# Nanobody variants against calcium and integrin-binding family member 3

The target is human calcium and integrin-binding family member 3: MGNKQTVFTHEQLEAYQDCTFFTRKEIMRLFYRYQDLAPQLVPLDYTTCPDVKVPYELIGSMPELKDNPFRQRIAQVFSEDGDGHMTLDNFLDMFSVMSEMAPRDLKAYYAFKIYDFNNDDYICAWDLEQTVTKLTRGGLSAEEVSLVCEKVLDEADGDHDGRLSLEDFQNMILRAPDFLSTFHIRI

The starting nanobody, numbered sequentially along its chain: EVQLVESGGGLVQPGGSLTLSCAASGFTVSTYNMAWYRQAPGKKRELVAGIFRDGTTVYMDSVKGRFTISRDNAKNSVYLQMNSLRAEDTAVYYCARNWGRRIIGIGGMHWGQGTLVTVSS

The predicted pose of the binder on its target:
Amino acid sequence: MGNKQTVFTHEQLEAYQDCTFFTRKEIMRLFYRYQDLAPQLVPLDYTTCPDVKVPYELIGSMPELKDNPFRQRIAQVFSEDGDGHMTLDNFLDMFSVMSEMAPRDLKAYYAFKIYDFNNDDYICAWDLEQTVTKLTRGGLSAEEVSLVCEKVLDEADGDHDGRLSLEDFQNMILRAPDFLSTFHIRI
Amino acid sequence: EVQLVESGGGLVQPGGSLTLSCAASGFTVSTYNMAWYRQAPGKKRELVAGIFRDGTTVYMDSVKGRFTISRDNAKNSVYLQMNSLRAEDTAVYYCARNWGRRIIGIGGMHWGQGTLVTVSS
Repeated sequence: MGNKQTVFTHEQLEAYQDCTFFTRKEIMRLFYRYQDLAPQLVPLDYTTCPDVKVPYELIGSMPELKDNPFRQRIAQVFSEDGDGHMTLDNFLDMFSVMSEMAPRDLKAYYAFKIYDFNNDDYICAWDLEQTVTKLTRGGLSAEEVSLVCEKVLDEADGDHDGRLSLEDFQNMILRAPDFLSTFHIRI
Repeated sequence: EVQLVESGGGLVQPGGSLTLSCAASGFTVSTYNMAWYRQAPGKKRELVAGIFRDGTTVYMDSVKGRFTISRDNAKNSVYLQMNSLRAEDTAVYYCARNWGRRIIGIGGMHWGQGTLVTVSS
């Protein structure tokens, strides 16, 4: 058998394994999925650390994301430049955190960033209304959304400033894990 | 040259406490996500706790409430306060510089040599 093309050095693959919750086999599978999104853009040799981004339009169309109402926010939060265009590193990080193997605290950290639509480090009433509307896929009336949001703020807003800090949100997840339901991907 | 030097490991009884220290040189800890990992005999290295550049902390489910990660930017150091230690916490603990903007970043991580924590009666 001749030389197979090496995608990663041993050191690179070990680094990916250390930095994600994935096995080497899973990392290779995800690499080929990433490469398949844009075969003319993504090289098969990453030993040179190429500077490549796959456009959001291709990322968001993946089966794992296309029906997720937060797919654009997810891609933006994990992307290097915040625009949803993803390097391989961004792509592996996104799948790692969204996998069932990621700790709840880590999932809560990223979910908070995703639900913080105005990026002010708080989930305000407006952010919460947008989040509840999207999580329920429009199945609640505006009055029902408002009631849910009022209850969430009443129970979770520890300093009573009308908005959720990350700490408030992390504590809320212990009592209401459904806020992580759309932030879970099976590999 | 990037270096991470862990210290503070040792033998402790169940229910006891230890503070691990990680002295960093060759870079500024506040500009990277920093983490503690551990490796028990026969197991893979696993994330224990992380601190993001913005100061936000995250923990494994099994250590949350017992362990606290912190950093001191003036001393260019990262700490792990471990309380209510259990036998299953026995491992070599490694300080890690995560590459990129997140704890589970991609790219070269830098590790120290580790410090052994043994929890036994």

All structures and outcomes here are computed predictions for the binding interface, not measurements.

## CDR3 and CDR2 around target D93 and Y109

Step 1 applies R101T/R102Y to CDR3 of the starting nanobody, the first template. The two arginines graze target S79 and D93, respectively. With these edits in place, predicted binding is weaker than for the template. The variant cannot be placed reliably, so contacts offer no explanation.

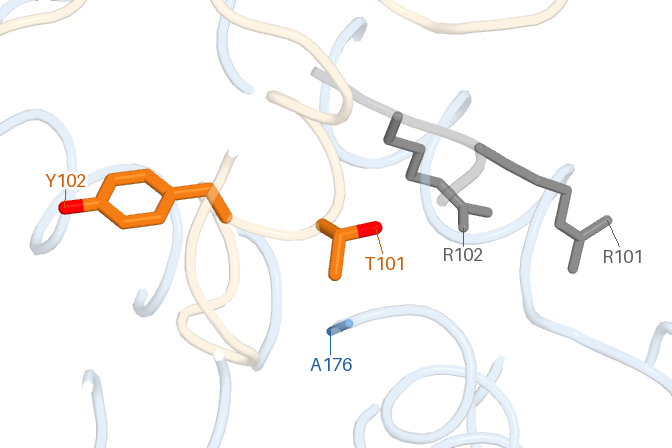
R101T/R102Y near target A176, with the old binder laid onto the new pose, old side chains gray, new ones orange and the target blue. In every panel, a dashed line is a polar contact in that particular model; the text counts only contacts that most of the models share.

Step 2 is V58Y/I106R. In CDR2, V58 rests against target D105, while I106 in CDR3 has no steady partner. Our model suggests that the pair probably hinders recognition. Y58 lies against target L106, R106 stays free, and the pose shifts, perhaps to accommodate the larger ring.

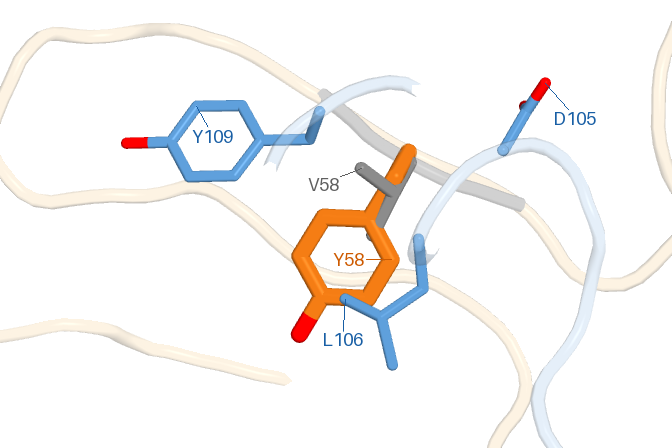
V58Y beside target D105, L106 and Y109.

Step 3 is R102M/G105Y, replacing the arginine near target D93 and a CDR3 glycine with no stable contact. Predicted affinity falls sharply. No reliable pose emerges, so any cost from lost charge or reduced loop flexibility is conjecture.

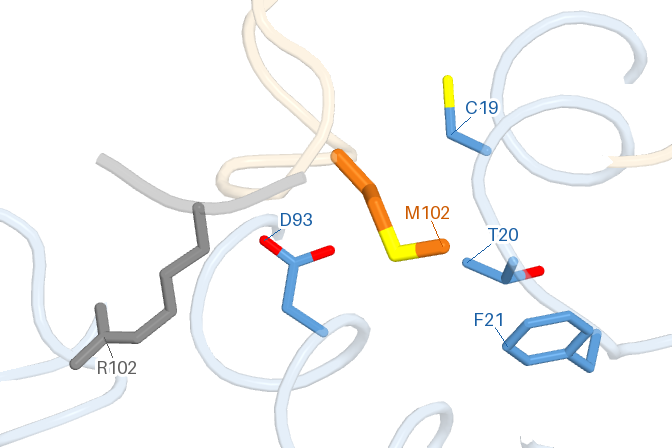
R102M near target C19, T20, F21 and D93, with the old binder laid onto the new pose.

Step 4 is T56V/I106P. In CDR2, T56 sits against target Y109 and L166; I106 is unengaged. With these edits in place, modelled binding is about the same, and the template stays. V56 keeps both neighbours, suggesting that the threonine hydroxyl is dispensable. P106 meets target A15, Y16, C19 and T20, yet the pair brings no net gain.

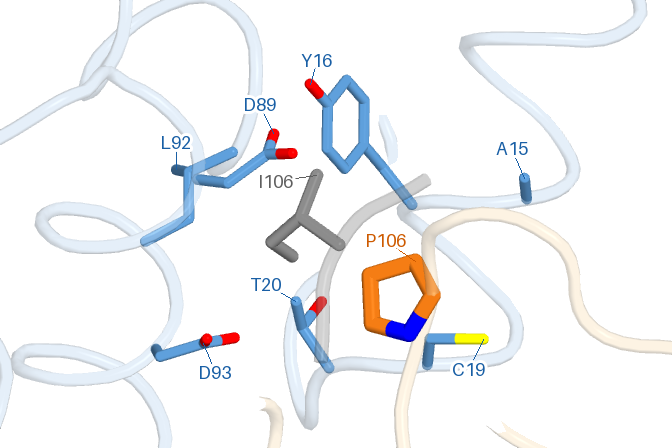
I106P with target A15, Y16, C19 and T20.

Step 5 is D54E/R101K. D54 in CDR2 only brushes target Y109, as R101 does target S79. Our model suggests that the pair enhances recognition, and the variant becomes the template. E54 hydrogen-bonds to target Y109, and K101 to the backbone of target V77. Glutamate's extra reach and lysine's compact charged tip may both help, though their effects cannot be separated.

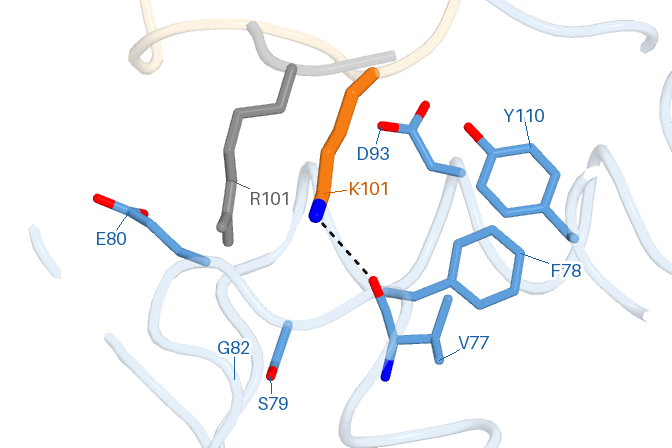
R101K with target V77, F78 and S79.

Step 6 is Y59S/R102V. The backbone of Y59 in CDR2 hydrogen-bonds to target D105, and R102 now lies against target C19 and D89. Computed affinity drops steeply, and no pose is trustworthy. As in steps 1 and 3, a more hydrophobic residue at binder position 102 may be at fault, but each comes with a second edit.

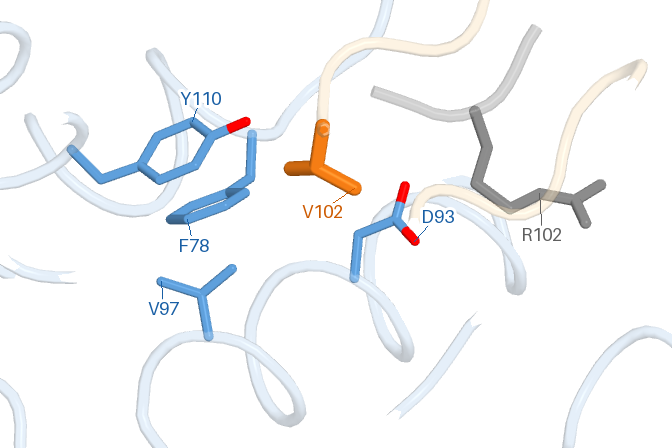
R102V near target F78, D93, V97 and Y110, with the old binder laid onto the new pose.

Step 7, E54D/R102H, shortens the acid bonded to target Y109 and replaces the arginine beside target C19 and D89. With both in place, predicted binding is about level with the template, which is kept. In a shifted pose, H102 hydrogen-bonds to target Y110 and the target F78 backbone, while D54 loses its bond. Gain and loss may cancel.

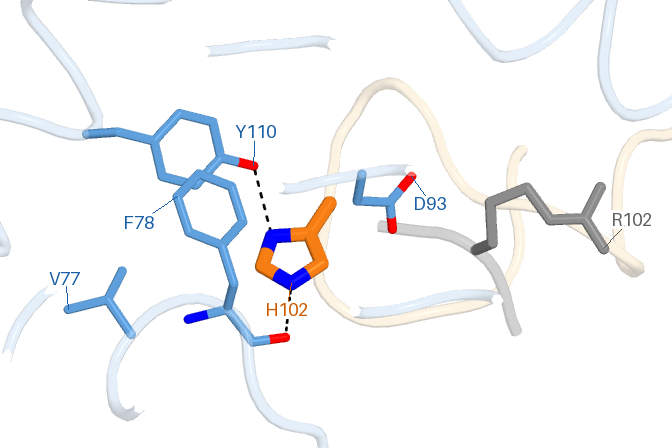
R102H near target V77, F78, D93 and Y110, with the old binder laid onto the new pose.

## CDR3 around target D18, C19 and D89

Step 8 is R102H/M109L, both in CDR3. R102 contacts target C19 and D89, and M109 target D18 and C19. Our model suggests that recognition improves, and both edits are carried forward. H102 only skims target D93, L109 keeps the methionine's partners, and framework Y37 and M60 gain contacts with the target's D18 backbone and F21. The benefit may come from a better-seated framework.

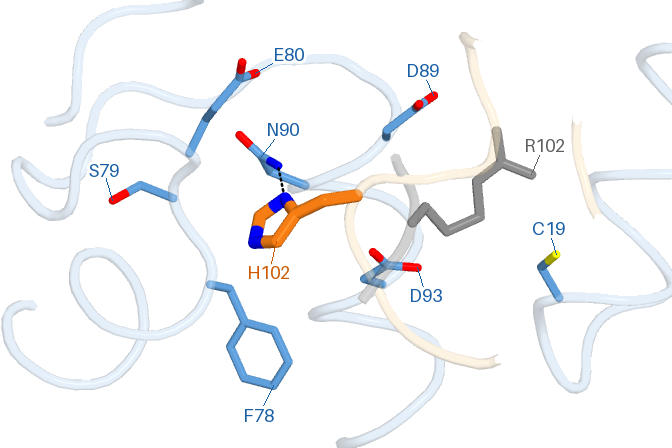
R102H with target C19, F78, D89 and D93.

Step 9 is I104P/G105S. I104 nestles against target Y16, C19 and D89, and G105 lightly touches target C49 and D89. Expected affinity holds steady, leaving the template unchanged. P104 makes little contact, but S105 meets target C49 and bonds through its backbone to target D89, which may compensate.

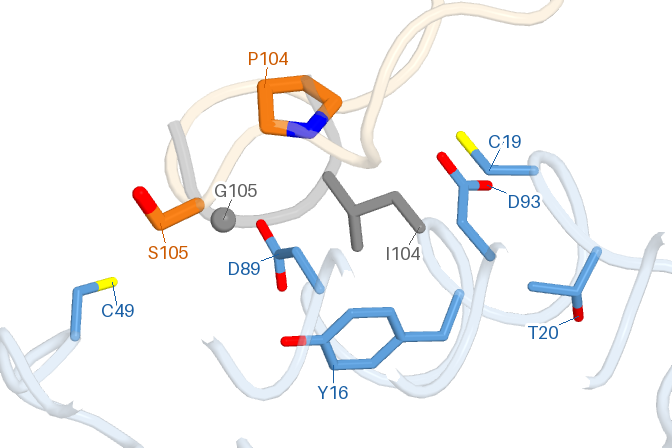
I104P/G105S with target Y16, C19, C49 and D89.

Step 10 is K101S/I103L. In this template K101 only grazes target V77, F78, D93 and Y110, and I103 grazes target D89. With these edits in place, computed binding is about the same, and neither is kept. S101 brushes target Y110, while L103 reaches target L106 and binder W99 leaves it, possibly an even trade of hydrophobic contact.

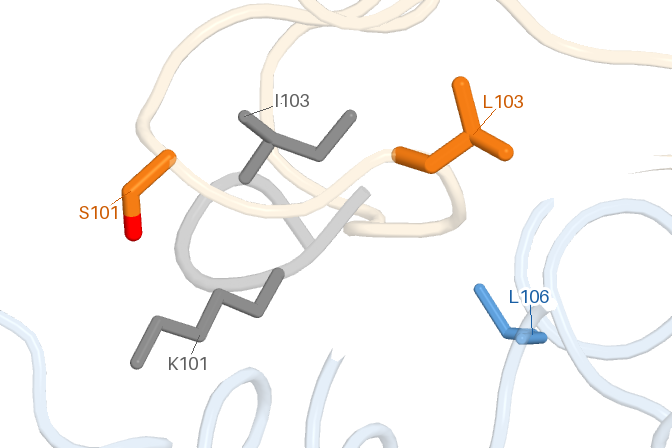
K101S/I103L near target L106, with the old binder laid onto the new pose.

## CDR2 and CDR3 around target L106 and Y109

Step 11 is F52M/K101V. F52 in CDR2 covers target L106 and Y109, and K101 sits loosely by target V77 and F78. Our model suggests that the pair greatly hinders recognition. M52 retains only target Y109, while V101 contacts target V97 and L106 and forms a backbone hydrogen bond with target C19. Losing the aromatic ring may outweigh these gains, or valine may distort CDR3.

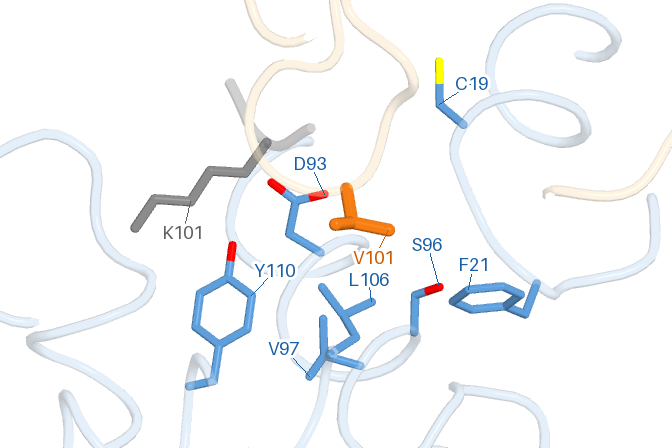
K101V with target C19, V97 and L106.

Step 12 is T56Y/I106L. T56 touches target Y109 and L166, and I106 still lacks a partner. Predicted affinity rises slightly, making this the template. Y56 keeps those neighbours and hydrogen-bonds to the target's Q170 and D105 backbone, while binder L106 stays free. E54 gains a salt bridge to target K113. The tyrosine's reach plausibly helps, partly offset by hydrogen bonds lost from binder Y59 and D61.

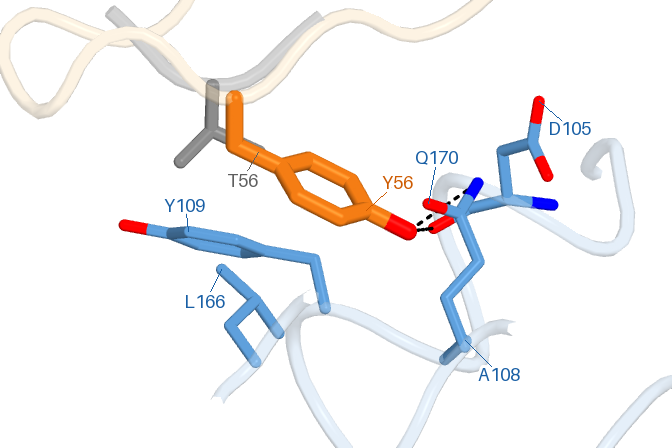
T56Y with target D105, A108, Y109, L166 and Q170.

Step 13 is E54D/I104Y. E54 engages target Y109 and K113, and I104 leans on target D89. With these edits in place, modelled binding is far weaker. Y104 still meets target D89 and D54 still bonds to target Y109, but the salt bridges to target K113 and D18 are lost, as is the bond from Y56 to target Q170. Since E54D is tolerated in step 7, the bulky tyrosine or the changed template may matter.

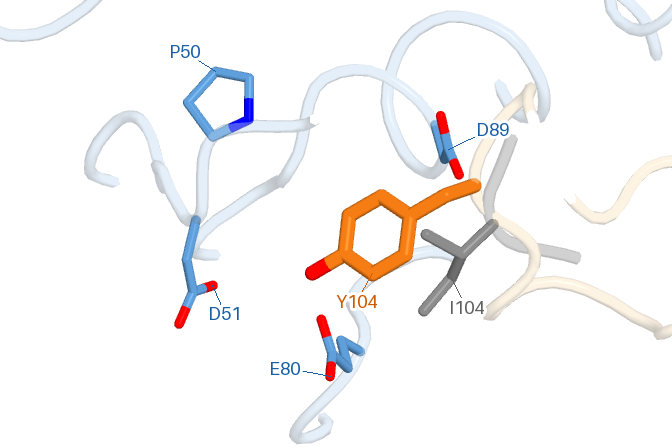
I104Y with target P50, D51, E80 and D89.

Step 14 is W99D/K101S. In CDR3, W99 rests on target L106, and K101 bonds to the backbone of target V77. Our model suggests that recognition is essentially unaffected, and the template stands. D99 has no stable partner and S101 skims target Y110. The pose shifts, and new contacts from H102 to target F78 and D93 may make up the difference.

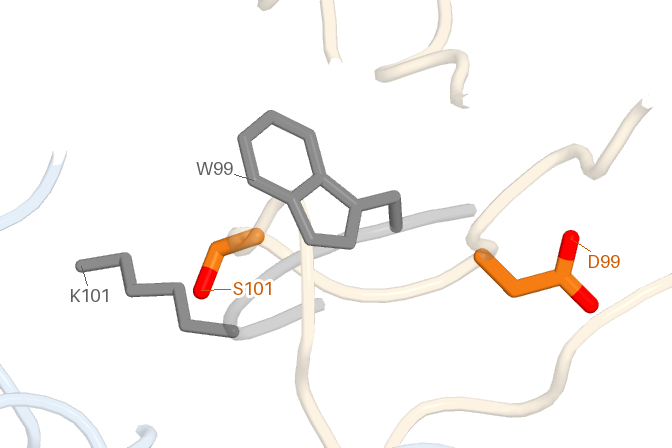
W99D/K101S, with the old binder laid onto the new pose and no target residue close enough to draw.

Step 15 is F52W/I104M. F52 contacts target L106 and Y109, and I104 target D89. Predicted affinity falls. W52 touches target Y109 and Y110 but misses target L106, and M104 adds target C49. The larger ring may unsettle CDR2, where Y56 loses its bond to target Q170, although neither edit is tested alone.

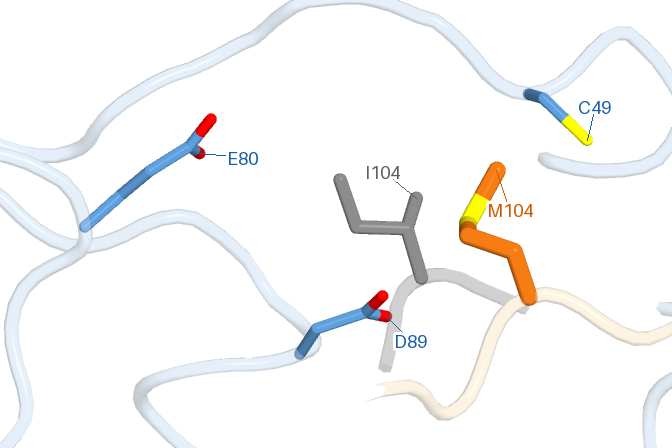
I104M with target C49, E80 and D89.

## The whole interface

The best design is the template from step 12, carrying D54E/T56Y/R101K/R102H/I106L/M109L. It is predicted to bind far better than the start, with a confidently modelled interface.

Its sequence: EVQLVESGGGLVQPGGSLTLSCAASGFTVSTYNMAWYRQAPGKKRELVAGIFREGYTVYMDSVKGRFTISRDNAKNSVYLQMNSLRAEDTAVYYCARNWGKHIIGLGGLHWGQGTLVTVSS

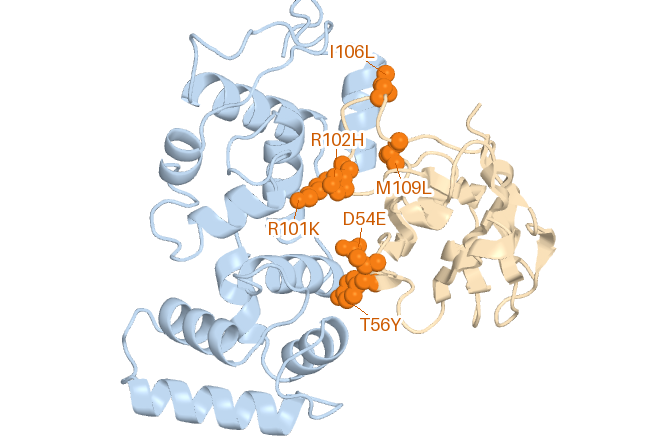
The final complex, with the target pale blue, the binder pale orange and side chains that differ from the start as orange spheres.

The predictions favor a CDR2 that combines rings with polar reach: phenylalanine at 52 over target L106 and Y109, glutamate at 54 for target Y109 and K113, and, more modestly, tyrosine at 56 spanning target D105 to Q170. Framework Y37, R45, L47, M60 and W111, together with CDR3 L109, cover target D18, C19 and F21, while binder K64 pairs with target D105.

In CDR3, they favor lysine at 101, with serine tolerated, and histidine or arginine at 102. Binder positions 99, 103 and 106 appear more forgiving. Because edits come in pairs, the cautions are inferences: avoid replacing F52, putting largely hydrophobic residues at 102, or adding tyrosine at 104, 105 and probably 58.